Editing a minibinder against a LuxR-family response regulator

The target is a LuxR-family two-component transcriptional response regulator from Candidatus Bipolaricaulota, or possibly one domain of it: MASVRTVIVDDHALVREGIARILSEAGFEVAGQAGSGLEGWRLVRETAPDVAILDAVLPELSGIELCRRLRRREVAVVVLSMFDDLEWRAEAARAGAAAYVLKGDPPATLVDAVRRAARGEVLLPPPPPAPSSLTAREREVVQLVAEGRKTSEIAALLSRSVATVRAHKASAMHKLGAHTTAELVRAALERGIVRIPGGEGVDGRP

The starting binder has 76 residues: SSKLTRKEMEELLRLLEKLEEILERRGFEEPVLKEKIERAIRRLRELLENGERASADEMWEAGVYQYQVERLVAAQ

Modelled complex:
């Protein structure tokens, strides 16, 4: 009998192994595992799974951005996240995810989502229209963050309050699926939103 | 079912003990997370003492705690 084939993309070995055992016990095949968004993209191409389980936050390429890249493939995506708010769920839906599961939910919730996604069900409601891309102000702030500037320095350089700079940074982090400054810089570099002179990669954590 | 071996349980216990130490040493004020980790440690010690085996659910939960502690460290 052909079982549903899955791949797991999560940078935490225990979570990844726990998911693999839970899915295997439920009768799914775990065709592969990856620890980063770029590894995950390669893995999906190589194994052609029925369902990909993606952590929302991944090094190198976020799970939401990976989901967006997978939209052109015949793979159902289940996003696995620590964040329970409507904006995260809406962004996952816009990226083409079939489901959005919380890491804090019972493991049975993940099993149900994977099974239903494999059958072609979409468990996320239709999202509201996408907000505009990063605003000009958000892009300015993210560029200076990528250059290593502190919030107070950015506020001075742009003639803005510290509170305003923080708001722009937070908005950019939400839009790009980033939860740390390093994730924000990495995401912005991967999408071509910012450029660091000298070609430094996303590994340049502040 | 997918029960953990004794070696895997010992590795999981060492991880949880490390997470507990990070929360205490770094002074993070996370009483709910700290209590959850402490409870997980007690549960694993009890299983090891009784010759019983933890399940994949317990491995999953420990991974969630690890992720939460790593987020706290990264935000600092």

The target site is largely helical. It offers nonpolar Leu14, Val15, Ile19, Ile22, Pro107 and Leu110, along with Gly18 and charged Glu17, Arg21 and Glu25. A strand adds Leu80, and loops supply His12, Met82, Phe83 and Lys103. The binder meets this surface with helices 1 and 3 and its opening loop.

All structures and outcomes here are computed, and none is confirmed by experiment. Each round edits the current lead, the best binder so far, which at first is the starting design.

Round 1. Does the binder gain or lose predicted affinity with asparagine in place of Ser1, tryptophan in place of Leu4 and arginine in place of Ala74?

Prediction: It loses affinity. Leu4 only grazes target Arg21, and the other two have no steady partner, so the old contacts do not explain the loss. The variant cannot be placed reliably.

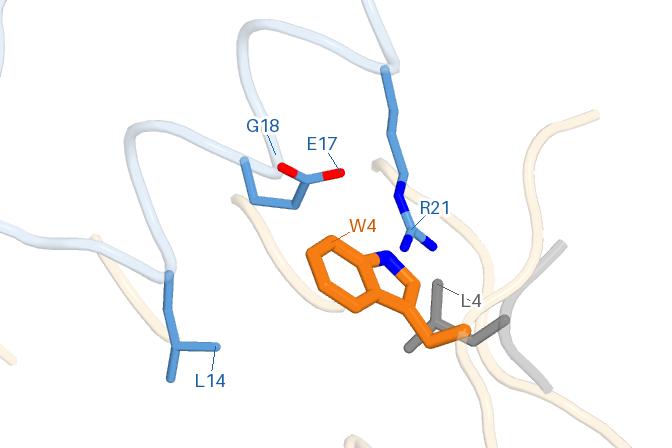
Tryptophan (orange) in place of Leu4 (gray), with target Leu14, Glu17 and Arg21 (blue). Throughout, dashed lines are the polar contacts of just the one model drawn; the text follows the consensus of the predictions, so the two can differ.

Round 2. With leucine in place of Glu8, glutamine in place of Met59 and phenylalanine in place of Tyr67, does the variant at least match the current lead?

Prediction: No, it falls short. Leucine cannot keep Glu8's salt bridge to target Arg21. Glutamine is more polar than Met59, which lies against target Leu14, Glu17, Gly18 and Arg21. Either change, or the lost tyrosine hydroxyl, could matter; the new contacts are uncertain.

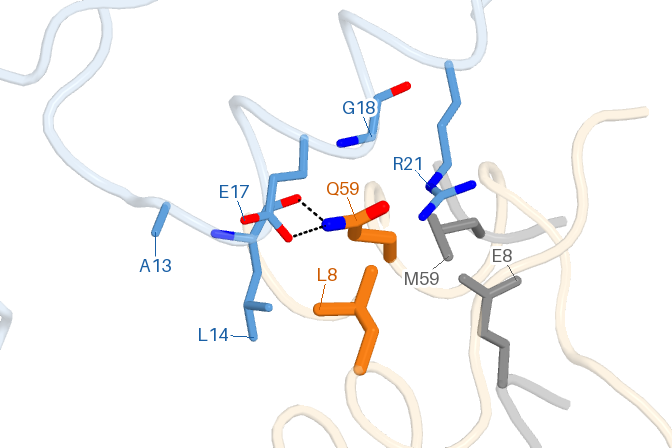
Glutamine in place of Met59 and leucine in place of Glu8, with target Leu14, Glu17 and Arg21.

Round 3. Is modelled binding tighter or looser with valine in place of Asp57, glutamate in place of Trp60 and asparagine in place of Tyr67?

Prediction: Looser. Trp60 nestles among target Val15, Ile19, Ile22, Leu80, Lys103, Pro107 and Leu110, and hydrogen-bonds to the Lys103 backbone. A carboxylate probably suits this greasy pocket poorly, though three edits come together and no dependable structure emerges.

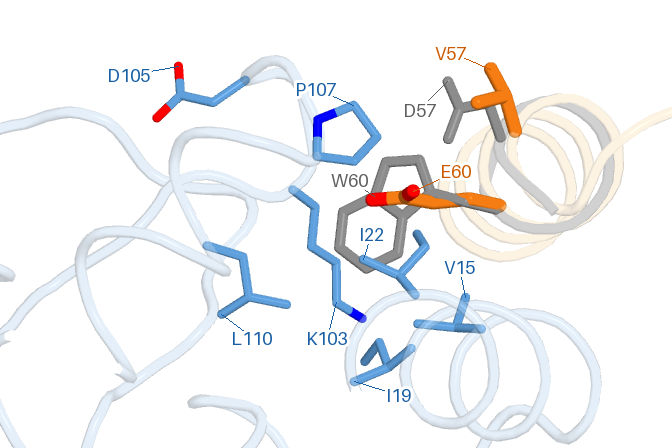
Glutamate in place of Trp60 and valine in place of Asp57, overlaid on the earlier pose, with target Ile19, Ile22, Lys103 and Pro107.

Round 4. Does tyrosine in place of Ala74 raise or lower predicted affinity, and why?

Prediction: Neither; affinity is roughly conserved. Ala74, on helix 3, has no lasting target contact to lose. Where the ring would sit is unresolved, and alanine stays.

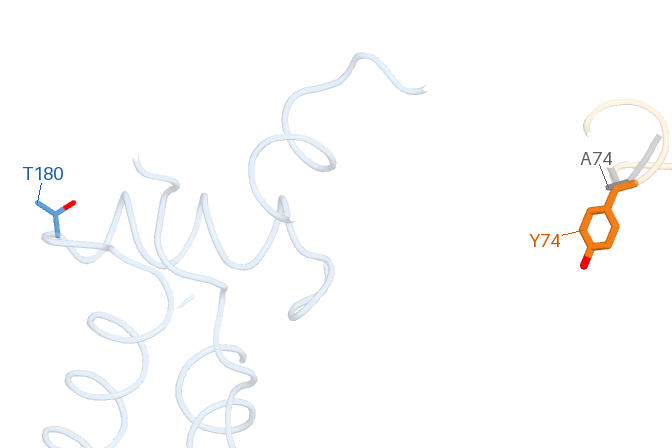
Tyrosine in place of Ala74, with target Thr180.

Round 5. What would you expect for binding with glutamate in place of Ser2, arginine in place of Glu8 and serine in place of Tyr67?

Prediction: A decline. The new arrangement is unclear, but each edit has a plausible cost. Position 2 brings negative charge toward target Glu25, position 8 trades its salt bridge for a charge like that of target Arg21, and serine may be too small to replace Tyr67 against target His12 and Met82.

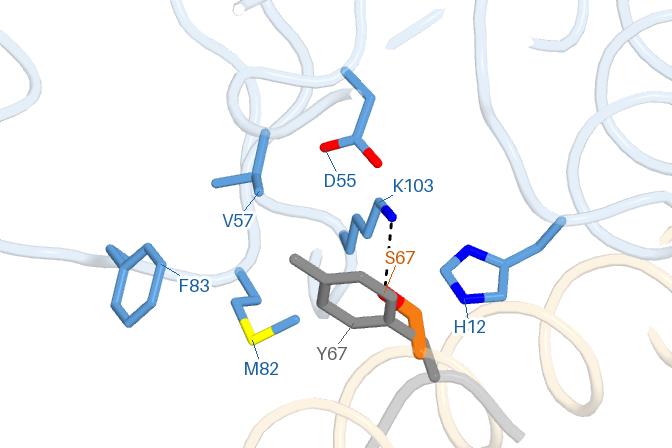
Serine in place of Tyr67, with target His12, Met82 and Phe83.

Round 6. Only variants with better predicted binding fit the budget. Does one with tryptophan in place of Tyr67 and leucine in place of Gln68 qualify?

Prediction: It does not; binding goes down. Both original residues rest on target Met82, and Tyr67 also meets target His12. Tryptophan may be too bulky here, but the variant's placement is doubtful and leucine's effect cannot be separated.

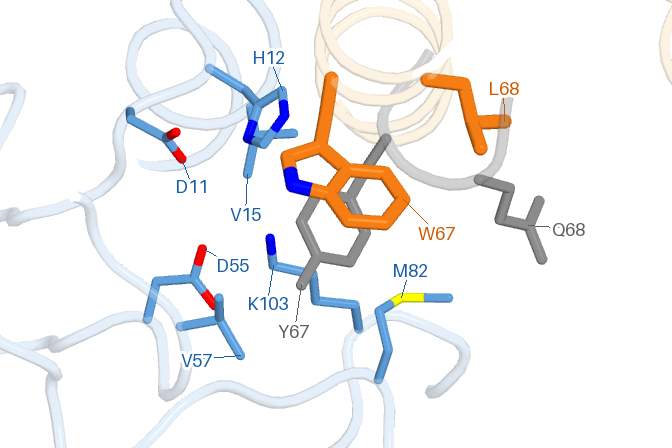
Tryptophan in place of Tyr67 and leucine in place of Gln68, overlaid on the earlier pose, with target His12 and Met82.

Round 7. Is predicted affinity gained or lost with proline in place of Ser2 and histidine in place of Arg71?

Prediction: Neither; it is about unchanged. Ser2 touches target Glu25, and Arg71 leans on target Phe83. Neither side chain appears essential, although the replacements' contacts are unknown. The edits are set aside.

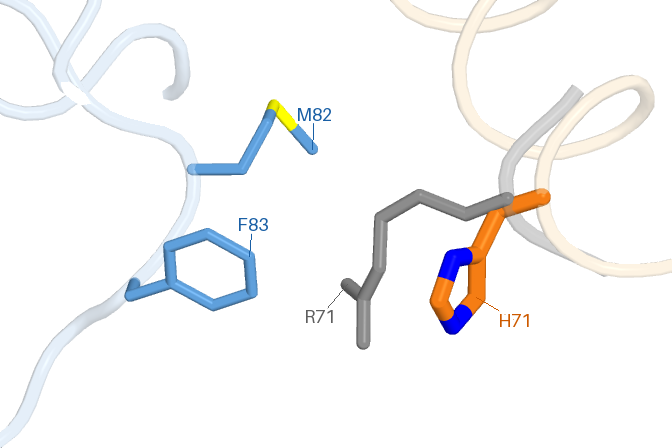
Histidine in place of Arg71, with target Met82 and Phe83.

Round 8. Is a binder with phenylalanine in place of Ser2 at least as good as the current lead?

Prediction: Yes, it roughly matches it. This loop position by target Glu25 seems to tolerate a large ring, though the model settles on no clear geometry. Serine stays.

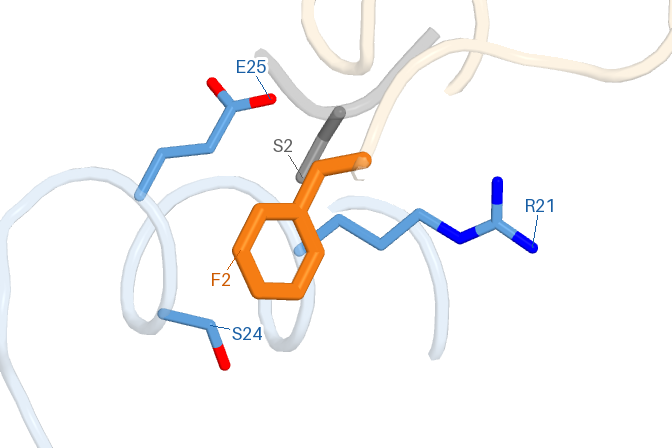
Phenylalanine in place of Ser2, with target Arg21, Ser24 and Glu25.

Round 9. Do methionine in place of Leu15 and proline in place of Ala56 make modelled binding tighter or looser?

Prediction: Tighter, and this becomes the current lead. Met15 only brushes target Leu14, where leucine made fuller contact, while Pro56 sits against target Arg21 as alanine did. These contacts do not explain the gain. Proline may steady the start of helix 3, but neither edit is tested alone.

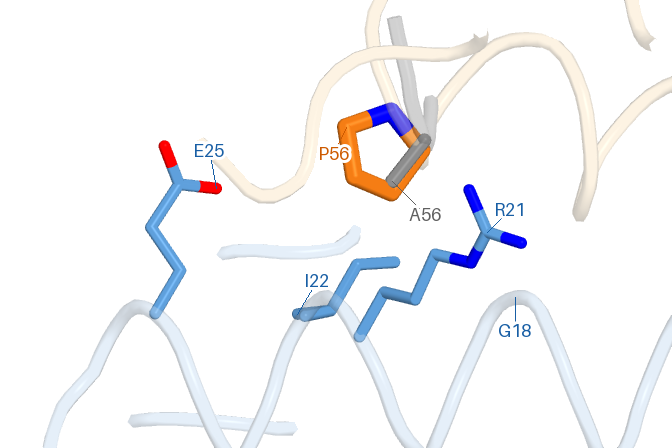
Proline in place of Ala56, with target Arg21, Ile22 and Glu25.

Round 10. How does predicted affinity change with arginine in place of Lys3, arginine in place of Asp57 and histidine in place of Met59, and why?

Prediction: It drops sharply. In the current lead, Lys3 skims target Arg21, Asp57 meets target Pro107, and Met59 covers target Glu17 and Gly18. A rigid, polar histidine may fit over the glycine less well than flexible methionine, but no trustworthy structure singles out a cause.

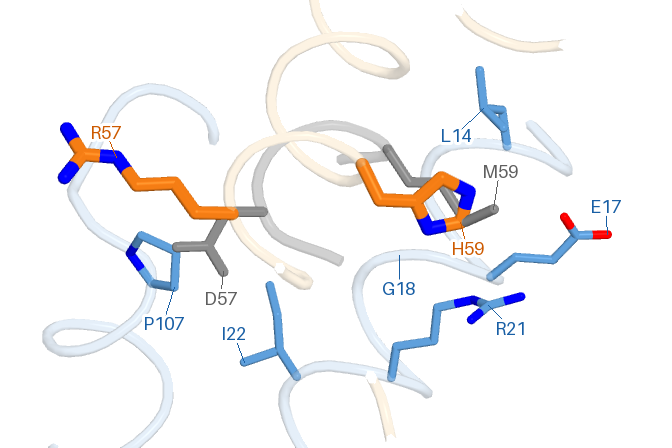
Histidine in place of Met59 and arginine in place of Asp57, with target Glu17, Gly18 and Pro107.

Round 11. What effect on binding would you expect from asparagine in place of Ser2?

Prediction: Essentially no change. Serine's hydrogen bond to target Glu25 gives way to glancing contacts with target Arg21, Ser24 and Glu25, suggesting that the bond is dispensable. The current lead keeps serine.

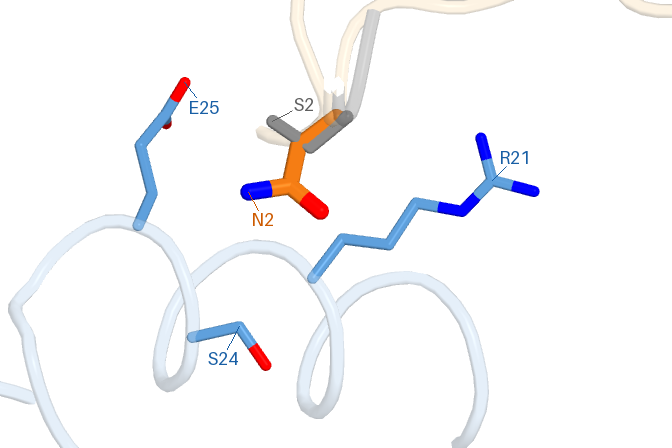
Asparagine in place of Ser2, the old binder overlaid on the new pose, with target Arg21, Ser24 and Glu25.

Round 12. Does tyrosine in place of Lys3 qualify as a predicted improvement?

Prediction: It does not; binding goes down. Lys3 makes only faint contact with target Arg21, and the tyrosine variant has no reliable placement, so the loss is unexplained.

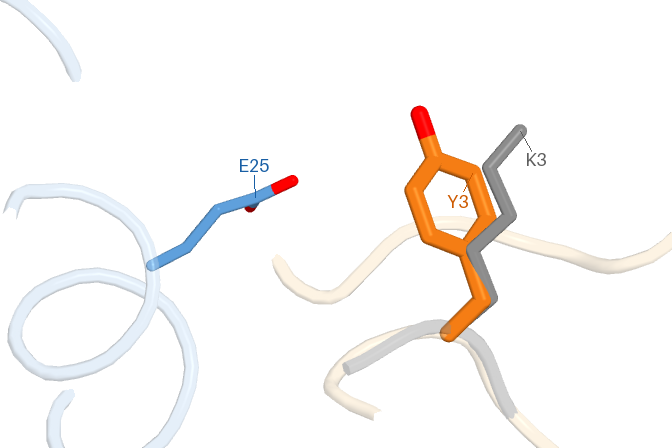
Tyrosine in place of Lys3, overlaid on the earlier pose, with target Glu25.

Round 13. Does the binder gain or lose predicted affinity with alanine in place of Val64?

Prediction: It loses a great deal. Val64, one helical turn from binder Trp60, fits against target Met82 and Lys103. The new contacts are uncertain, but this edit stands alone, and removing two methyl groups probably leaves a gap in the packing.

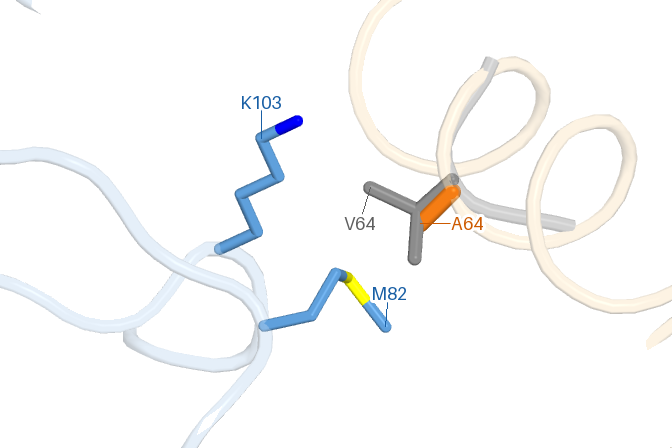
Alanine in place of Val64, overlaid on the earlier pose, with target Met82 and Lys103.

Round 14. Does glutamate in place of Asp57 meet the bar set by the current lead?

Prediction: Yes, and surpasses it, so the edit is kept. Aspartate rests on target Pro107, whereas glutamate reaches target Ile22 as well. The charge is the same, so the extra methylene probably helps by covering more nonpolar surface.

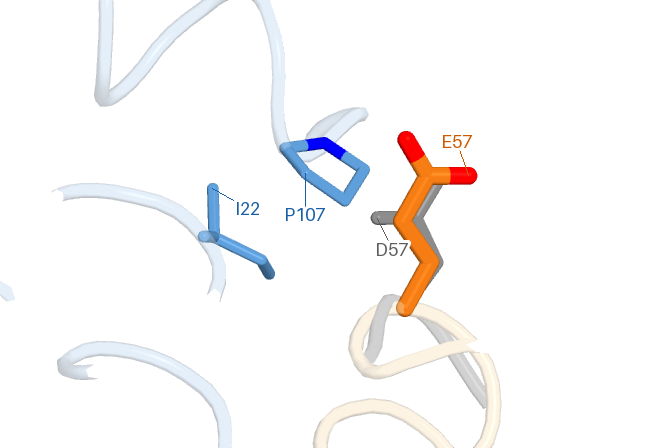
Glutamate in place of Asp57, with target Ile22 and Pro107.

Round 15. Is modelled binding tighter or looser with arginine in place of Ser2 and glutamate in place of Met59?

Prediction: Much looser. Ser2 hydrogen-bonds to target Arg21 and Glu25, and Met59 lies across target Leu14, Glu17 and Gly18. Position 2 tolerates other replacements, so suspicion falls on putting an acid beside target Glu17. With paired edits and an unresolved complex, this remains an inference.

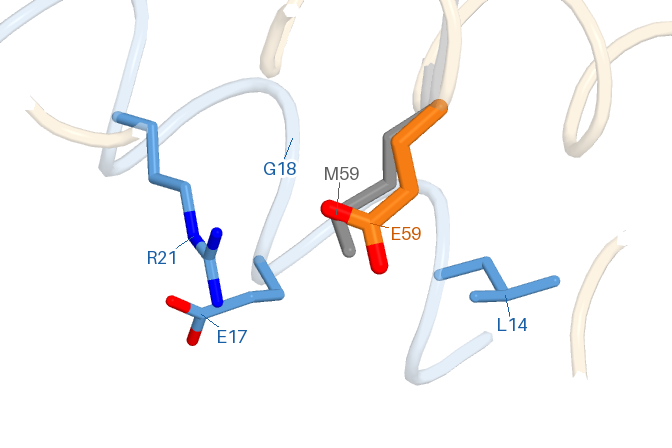
Glutamate in place of Met59, overlaid on the earlier pose, with target Leu14, Glu17 and Gly18.

Round 16. How does predicted affinity change with asparagine in place of Ser2, isoleucine in place of Tyr67 and lysine in place of Gln68, and why?

Prediction: It rises greatly, and all three edits are kept. Asn2 retains a backbone hydrogen bond to target Arg21 and lies against it and target Glu25, but loses the Glu25 hydrogen bond. Ile67 still meets target His12 and Met82, and Lys68 still meets Met82. Asparagine alone is neutral in round 11, which points toward positions 67 and 68. Compact isoleucine or lysine's long chain may fit better, but the unchanged partners leave this open.

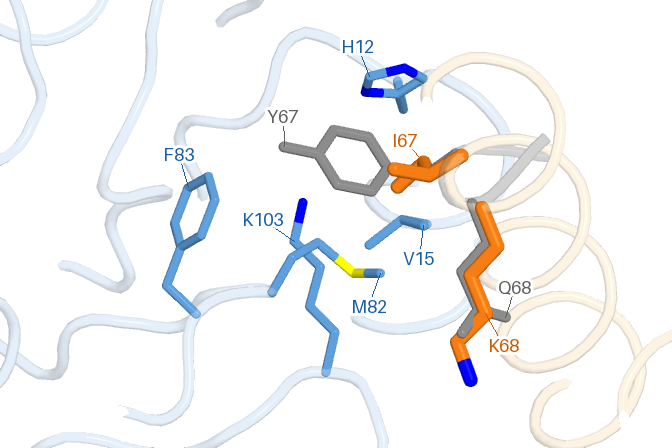
Isoleucine in place of Tyr67 and lysine in place of Gln68, with target His12, Met82 and Phe83.

Round 17. What would you expect for binding with alanine in place of Met59 and arginine in place of Glu70?

Prediction: A steep decline. Alanine is probably too short to span target Leu14, Glu17 and Gly18, and arginine is unlikely to reproduce Glu70's hydrogen bond to target His12. Either could be responsible, and the variant's own contacts cannot be read with confidence.

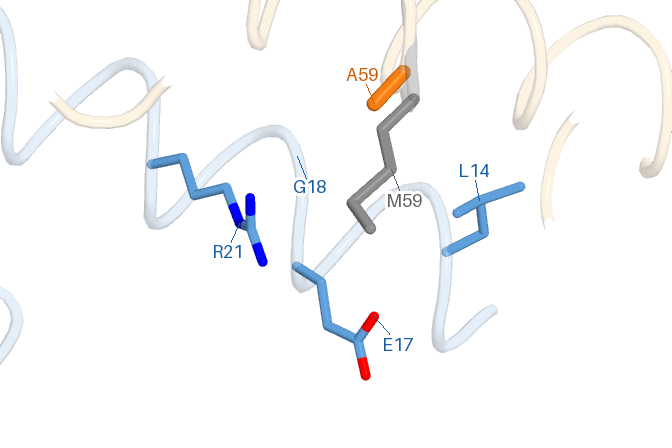
Alanine in place of Met59, with target Leu14, Glu17 and Gly18.

The best design overall comes from round 16 and carries Asn2, Met15, Pro56, Glu57, Ile67 and Lys68. Its interface is confidently modelled, and it is predicted to bind far better than the start: SNKLTRKEMEELLRMLEKLEEILERRGFEEPVLKEKIERAIRRLRELLENGERASPEEMWEAGVYQIKVERLVAAQ

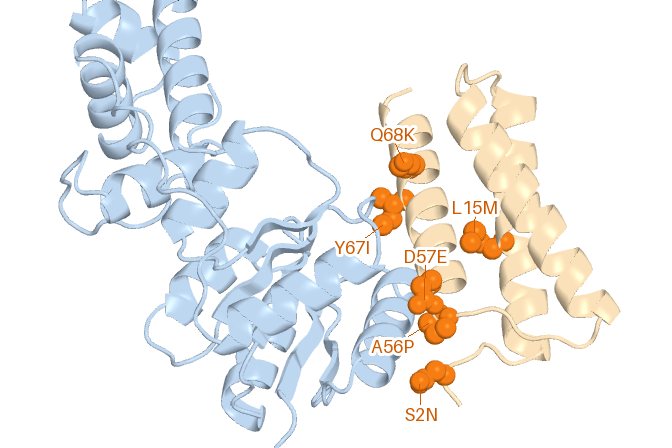
The final complex, with the target pale blue, the binder pale orange and side chains that differ from the start as orange spheres.

The predictions favor a nonpolar face on binder helix 3: a large aromatic, Trp60, in the target's hydrophobic pocket, flexible Met59 over target Gly18, and branched Val64 against target Met82 and Lys103. Only Val64's importance is shown by a lone edit, though every variant that replaces Met59 or Trp60 fares worse.

Around that core, they favor glutamate's reach at binder position 57, despite nearby target Glu25. Ile67 with Lys68, and Pro56 with Met15, are favored as parts of combined edits. Binder Glu8 and Glu70 supply polar partners for target Arg21 and His12, while position 2 accepts varied side chains. The predictions argue against shrinking Val64 or putting tyrosine at position 3 and, less certainly, against a charge at 60, a small or polar residue at 59, and losing the acids at 8 and 70.